Mutations in a minibinder against the YprB ribonuclease H-like domain-containing protein

The starting design is a 72-residue minibinder that lays two helices and a trailing loop against its target, the YprB ribonuclease H-like domain-containing protein. All structures here, and all effects on binding, are computed rather than measured.

Target sequence: MKNIVYFDLETQKSADDVGGWGNIRRMGMSIGVTYSTARGGYQIYGERQVNDLIEELRRADLVVGFNIERFDYEVLQGHNEFFDYSQLRTLDLLVDLMKTLPHRLSLDSIATASLGVEKTADGMQALRWFKEGRLVDIAEYCCYDVKVTKLVHEFGQANKQVFYANKFGAKLSVPVKW

Starting design: QKFHFDLNEDDLLGYSLTELLKIFKKEAKKIRKKIRREFGGDEAKKIIEAAMRALFEAFPRIVKRQPNLQFD

Predicted structure:
């Protein structure tokens, strides 16, 4: 049975806090969350469990996330210099969509247009929660993002397309082969 | 010092992830309210931060004991 692991994380620090987007490895993981199709459930990792998270990702038949190749894996690399994410089997939904589209999309735009779900919080709120030590709130937010990532992936698999809203509010589609 | 929450970890077996998050958020609110009553200003903020981090240390361990967690 194929094990698909859906993955997202939240950071301790912003790009501004670390001196720019060239320093993603310095941002630090606050909370990481997975959903495993083989396990049929969620898992939550704090900063002290980063290596357990990396091991789950390594064992997965496919890791699915949104912008994880350019962002989340770099954050994890900051915690473990020996982590080689080139060895992971990855479907990054943003990277795949940008093979067709000439611009970036947000996960929220796709989820709203495709699934009809509402926005909840953003990464800036997770950073404020981290400064307050509100890690359970970060975990809840990150669980929601993993759920949305999974639902968007499943939508694309079933419909061979996803929807998004352009800058004028029009609903458009993009074909996918997930 | 040590921060205590109102629940025995064994009593949390069988709850969904949604339910566990709700339980921990409720406990966090109780702890913050207690600390705000007992301390002022910046002192309360520092104690609350420490207490919230301590509460979370138990959470991944409890989640690991629940092998098939659902989130709604």
């Amino acid at each position: 049975m194929k094990n698909i692991v859906y993955f997202d994380l939240e950071t301790q620090k912003s790009a501004d806090d670390v001196g720019g987007w060239g320093n993603i490895r310095r941002m630090g993981m606050s909370i990481g969350v997975t959903y495993s199709t083989a396990r049929g459930g969620y898992q939550i990792y704090g900063e002290r469990q980063v290596n357990d998270l990396i091991e789950e990702l390594r064992r997965a038949d496919l890791v699915v996330g949104f912008n994880i190749e350019r962002f989340d894996y770099e954050v994890l690399q900051g915690h473990n210099e020996f982590f080689d994410y080139s060895q992971l089997r990855t479907l990054d939904l943003l990277v795949d969509l940008m093979k067709t589209l000439p611009h970036r999309l947000s996960l929220d735009s796709i989820a709203t247009a495709s699934l009809g779900v509402e926005k909840t919080a953003d990464g800036m709120q997770a950073l404020r929660w981290f400064k307050e030590g509100r890690l359970v709130d970060i975990a809840e937010y990150c669980c929601y993002d993993v759920k949305v990532t999974k639902l968007v992936h499943e939508f694309g698999q079933a419909n061979k397309q996803v929807f998004y809203a352009n800058k004028f509010g029009a609903k458009l589609s993009v074909p996918v082969k997930w | 010092q040590k921060f205590h929450f109102d629940l025995n970890e064994d009593d949390l077996l069988g709850y969904s992830l949604t339910e566990l998050l709700k339980i921990f958020k409720k406990e966090a609110k109780k702890i913050r309210k207690k600390i705000r009553r007992e301390f002022g200003g910046d002192e309360a903020k520092k104690i609350i931060e420490a207490a919230m981090r301590a509460l979370f240390e138990a959470f991944p361990r409890i989640v690991k004991r629940q092998p098939n967690l659902q989130f709604d």

On the binder's first helix, L17 rests on target Y42, I44 and C143, F24 meets V136, and L21 and K25 meet E140, the lysine through a salt bridge. On the second helix, F56 sits against target I31, L135 and V136, F59 covers I44, and E57 pairs with R48. In the loop, binder L69 forms a backbone hydrogen bond with target Y42, while F71 nestles among Y42, C143, Y144 and K147. Mutations always refer to the binder, and each variant is compared with its parent, the best design so far.

1. Q: What does R32I/E57D do to the starting design? A: Predicted affinity falls sharply. In the parent, R32 on the first helix lies near the like-charged target R134, and E57 forms its salt bridge with target R48. Isoleucine removes a possible repulsion and aspartate shortens the acid's reach, but the variant cannot be placed reliably on the target, so neither mutation can be singled out.

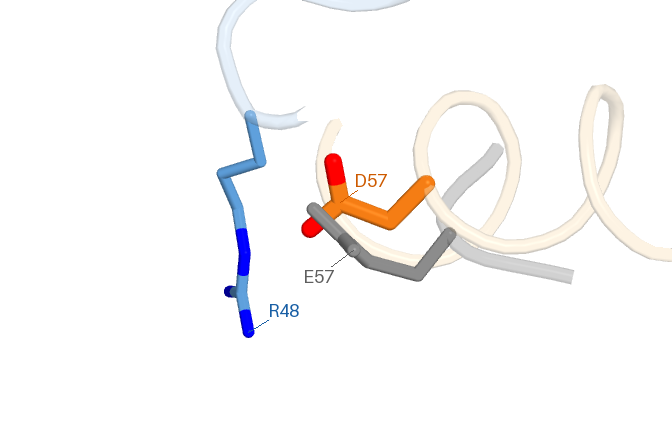
E57D beside target R48, with the variant laid onto the parent's pose, the old side chain gray, the new one orange and target residues blue. Here and below, any dashes link polar atoms that lie close in one sampled model; the text counts only contacts that most of the models share.

2. Q: How does F56I/F59H fare on the second helix? A: It scores far below the parent. The two phenylalanines cover a hydrophobic patch made of target I31, I44, L135 and V136. No dependable pose emerges for the variant, though a smaller side chain and a more polar ring would plausibly cover that patch less well.

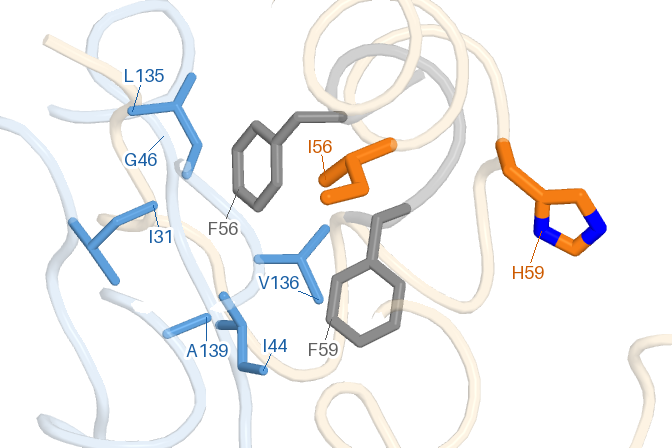
F56I/F59H laid onto the parent's pose, with target I31, I44, L135, V136 and A139.

3. Q: What follows from E49M/A58M, also on the second helix? A: The pair is expected to enhance affinity, and this variant becomes the parent. E49 lies against target E132, acid beside acid, whereas M49 reaches the hydrophobic F130 and L135. Elsewhere, binder R36 gains a hydrogen bond to the E132 backbone, and binder R53 loses one to the F130 backbone. Position 58 makes no lasting target contact before or after, so E49M is the likelier cause, although it is not tested alone.

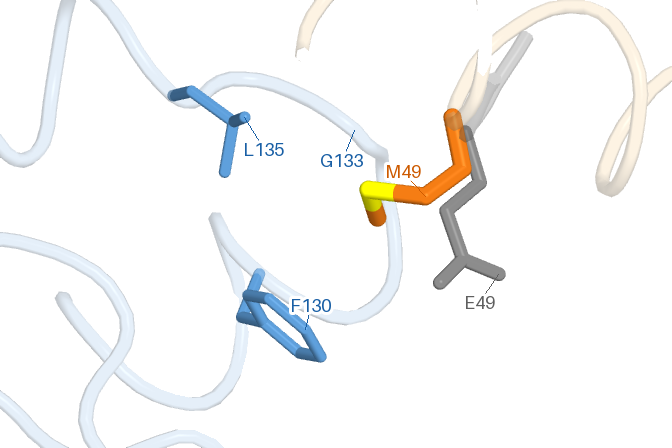
E49M near target F130, G133 and L135, with the old binder laid onto the new pose.

4. Q: What is the effect of Q70I in the loop? A: Predicted affinity is essentially unchanged, and the parent is kept. Q70 hydrogen-bonds to the backbone of target G40, while isoleucine only grazes G40 and Y42. That bond therefore seems to contribute little.

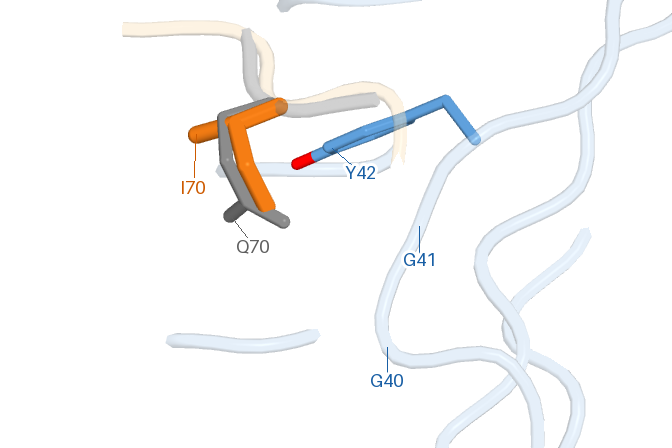
Q70I beside target G40, G41 and Y42.

5. Q: How does R32F/E57H compare with the parent? A: The modelled interaction gets much weaker. Binder R32 had leaned on target R134 and E57 had paired with R48, but neither replacement keeps a steady hold, and the binder adopts a different pose. The two mutations' shares cannot be separated.

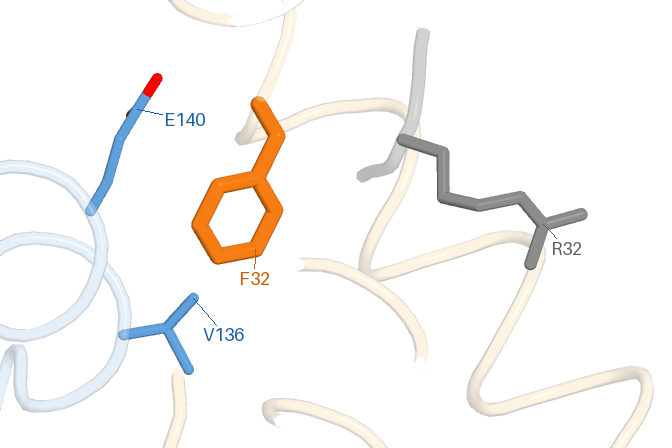
R32F with target V136 and E140, the old binder laid onto the new pose.

6. Q: What happens with M49V/E57A? A: It scores about level with the parent and is not carried forward. V49 keeps the contact with target F130 but loses L135. A57 gives up the salt bridge to target R48 and merely brushes Q49, while binder R53 settles against R48. The salt bridge appears dispensable, at least in this combination.

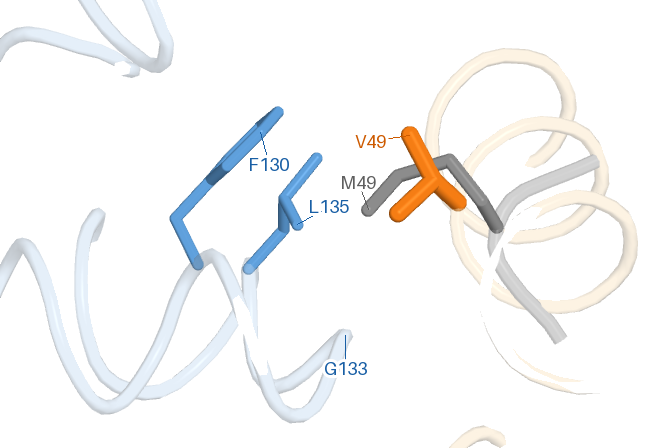
M49V near target F130, G133 and L135.

7. Q: What does P67M do in the loop? A: It is predicted to diminish binding greatly. P67 rests on target R39 in the parent, and the variant yields no trustworthy pose to compare. Proline restricts the backbone, so it may hold the loop in a shape that presents L69 and F71 to the target.

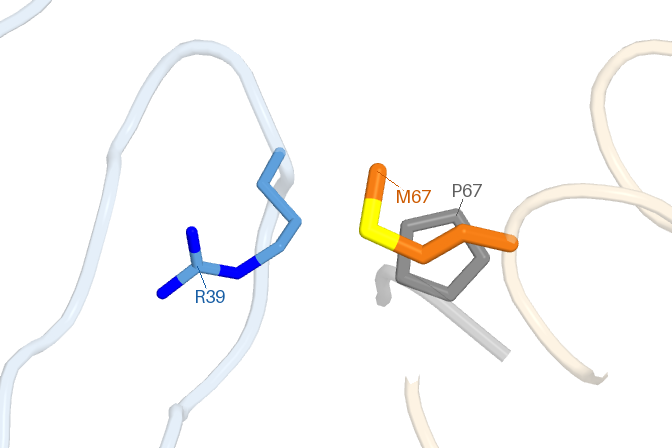
P67M beside target R39.

8. Q: Where does L21H/F56H stand, with a histidine on each helix? A: Predicted affinity drops steeply. L21 had touched target E140, and H21 now hydrogen-bonds to D137 and E140. H56 loses the phenylalanine's contacts with target I31, I44 and A139 and bonds to the backbone of L135 and V136. The pose shifts, and binder K25 loses its salt bridge. The new polar bonds apparently fail to repay what is lost.

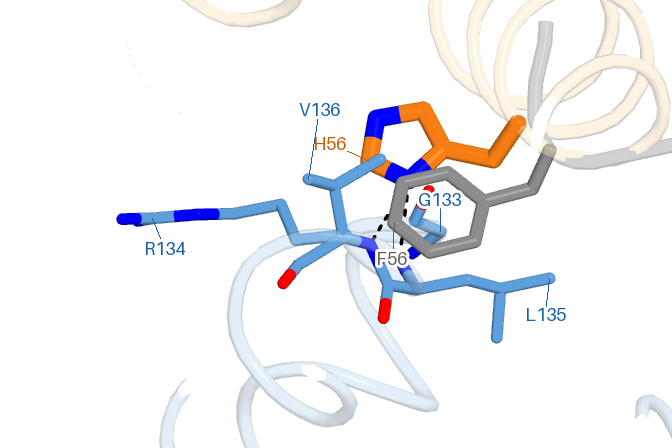
F56H with target G133, R134, L135 and V136, the old binder laid onto the new pose.

9. Q: What about E57I alone? A: It is expected to reduce affinity severely, and no reliable pose is found. Losing the salt bridge to target R48 is an incomplete explanation, since the variant with A57 tolerates that. The bulkier, β-branched isoleucine may suit this helical site poorly, but no contacts are available to confirm it.

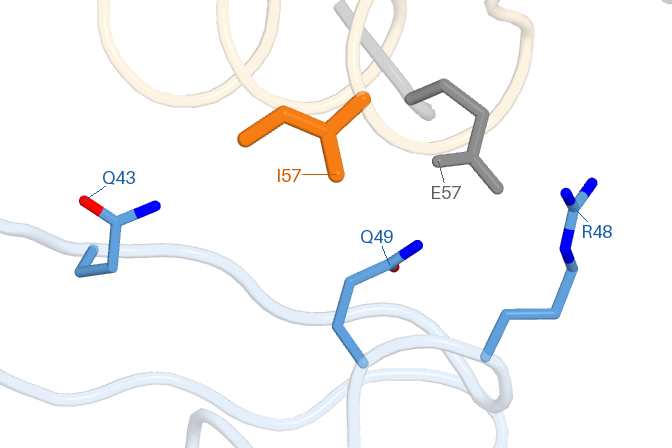
E57I near target Q43, R48 and Q49.

10. Q: How does M49Q/P67D turn out? A: The modelled interaction becomes far weaker. Q49 trades the methionine's contacts with target F130 and L135 for a hydrogen bond to the K131 backbone. D67 forms a salt bridge with target R39, where proline had simply rested. Lost hydrophobic contact, a looser loop or both could outweigh these polar gains.

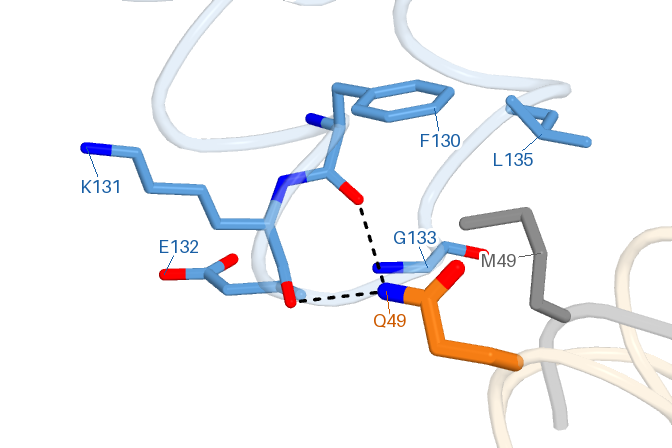
M49Q with target F130, K131, E132, G133 and L135.

11. Q: What comes of L55Q/F71A? A: Predicted affinity falls a long way. On the second helix, L55 only skims target V136, whereas Q55 bonds to the backbone of G133 and L135 in a different pose. A71 keeps none of the ring's contacts with target Y42, E140, C143, Y144 and K147. Removing that apparent anchor is a likely cause, though L55Q may contribute.

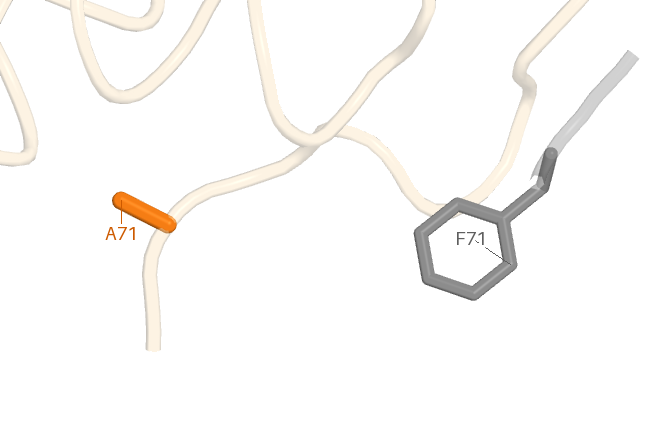
F71A with the old binder laid onto the new pose and no target residue near enough to draw.

12. Q: How does the design respond to R32H/I48S? A: It scores below the parent. H32 loses the arginine's contact with target R134 and only brushes E132 and G133. On the second helix, S48 gives up the isoleucine's light touch on those same two residues. Thinner packing along this target loop may be responsible, through either mutation.

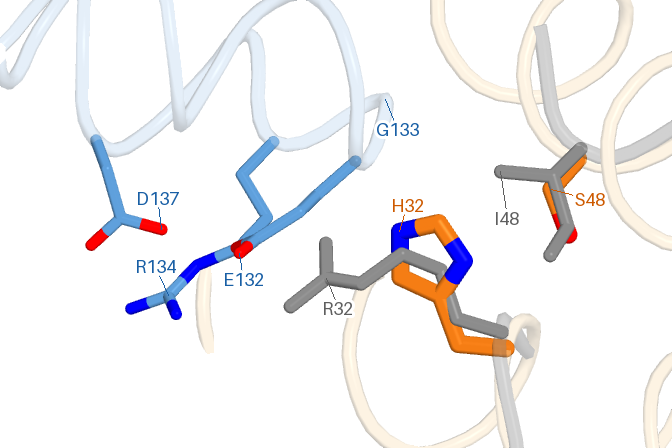
R32H/I48S near target E132, G133, R134 and D137.

13. Q: What does P67T do? A: It is expected to reduce affinity. Threonine makes only glancing contact with target R39 and G41, where proline sits against R39. As with P67M, the result suggests that the proline's fit or rigidity matters, although the predicted loss is smaller here.

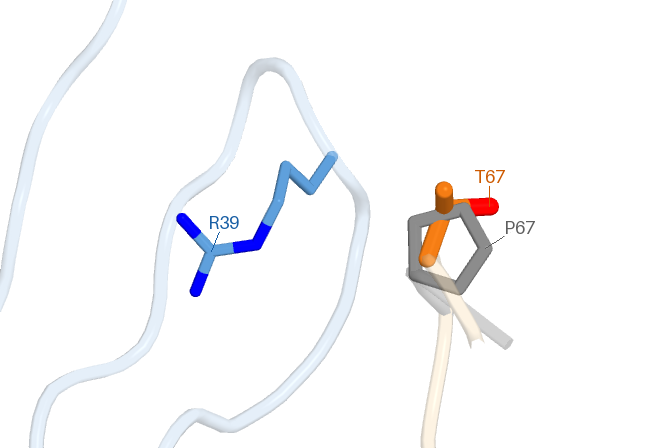
P67T beside target R39.

14. Q: And R32Y/P67Q? A: This pair is predicted to diminish binding markedly. It replaces the residues that meet target R134 and R39, and the variant has no credible pose from which to read new contacts. The result fits the other substitutions of P67, leaving the tyrosine's own effect unknown.

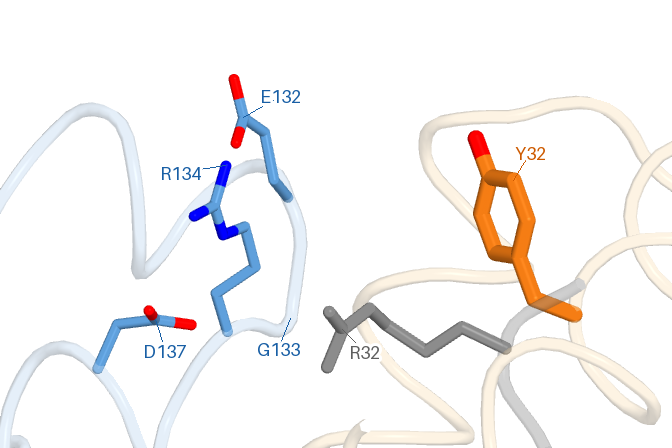
R32Y laid onto the parent's pose, with target E132, G133, R134 and D137.

15. Q: What is the result of L17Q on the first helix? A: The variant scores far below the parent. L17 spans target Y42 and I44, whereas Q17 leaves I44, stays against Y42 and hydrogen-bonds to its backbone. Meanwhile, binder L69 loses its own backbone bond to Y42, and binder P67 leaves R39. A polar group here seems both to cost hydrophobic contact and to unsettle the loop.

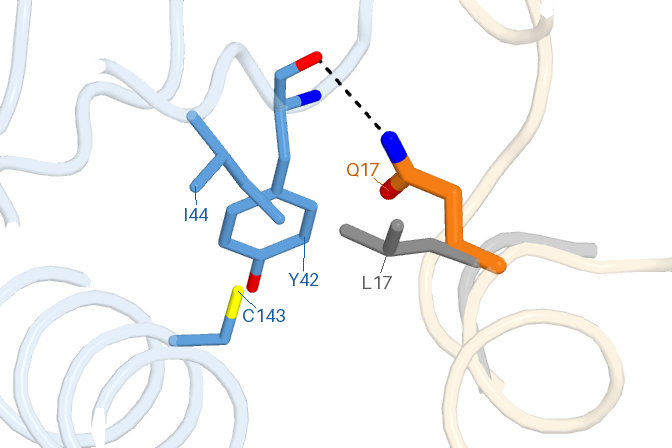
L17Q with target Y42, I44 and C143.

16. Q: How does K25M, on the same helix, fare? A: The modelled interaction gets weaker. Methionine keeps the contact with target V136 and adds D137, but cannot form the lysine's salt bridge with E140. A positive charge probably suits this acidic stretch better than extra nonpolar contact does.

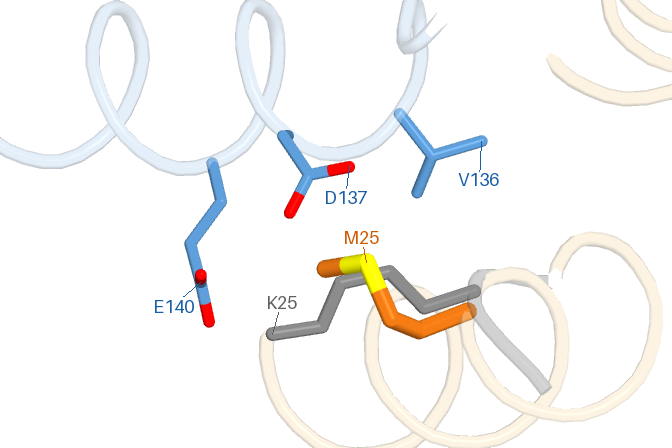
K25M near target V136, D137 and E140.

17. Q: What happens with P60L on the second helix? A: Predicted affinity rises, and the mutation is kept. P60 lies against the polar target Q49, whereas L60 reaches I44, joining binder L17 and F59 there. Leucine probably extends this hydrophobic cluster, and it may also relieve the strain of a proline within a helix. The gain comes even though binder R36 loses its bond to target E132 and M49 moves from target F130 to G133.

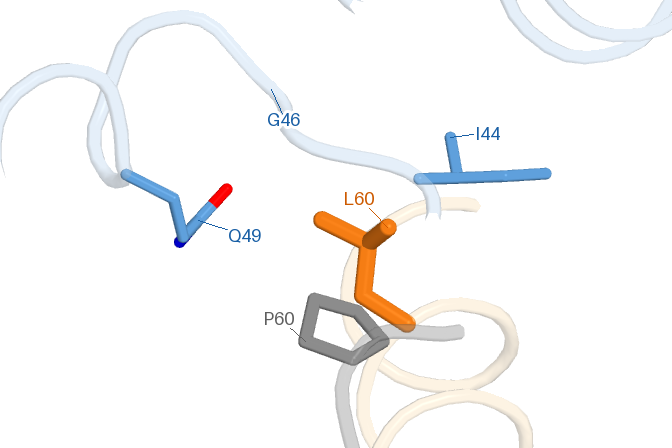
P60L with target I44, G46 and Q49, the old binder laid onto the new pose.

The best design overall carries E49M/A58M/P60L. Its interface is modelled with confidence, and its predicted affinity is far above that of the start.

Final design: QKFHFDLNEDDLLGYSLTELLKIFKKEAKKIRKKIRREFGGDEAKKIIMAAMRALFEMFLRIVKRQPNLQFD

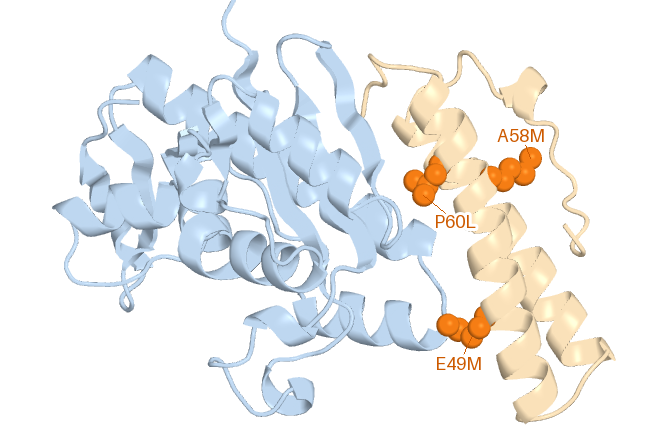
The whole final complex, with the target pale blue, the binder pale orange and the side chains of E49M/A58M/P60L as orange spheres.

For this target, the predictions favor hydrophobic coverage of the strand bearing Y42 and I44 and of the patch around I31, L135 and V136. Leucines at binder positions 17 and 60 have the support of single mutations. The aromatic F56, F59 and F71 also appear to carry the interface, and a nonpolar methionine or valine suits position 49, though that evidence comes from paired mutations. The predictions also favor lysine at 25, opposite target E140, and proline at 67, beside target R39.

Binder position 70 tolerates losing its hydrogen bond, and position 57 accepts alanine alongside M49V, but isoleucine there is best avoided. Keeping R32 is prudent, although it is never changed alone. Above all, the predictions disfavor replacing hydrophobic interface residues with polar ones, even when the replacements form new hydrogen bonds.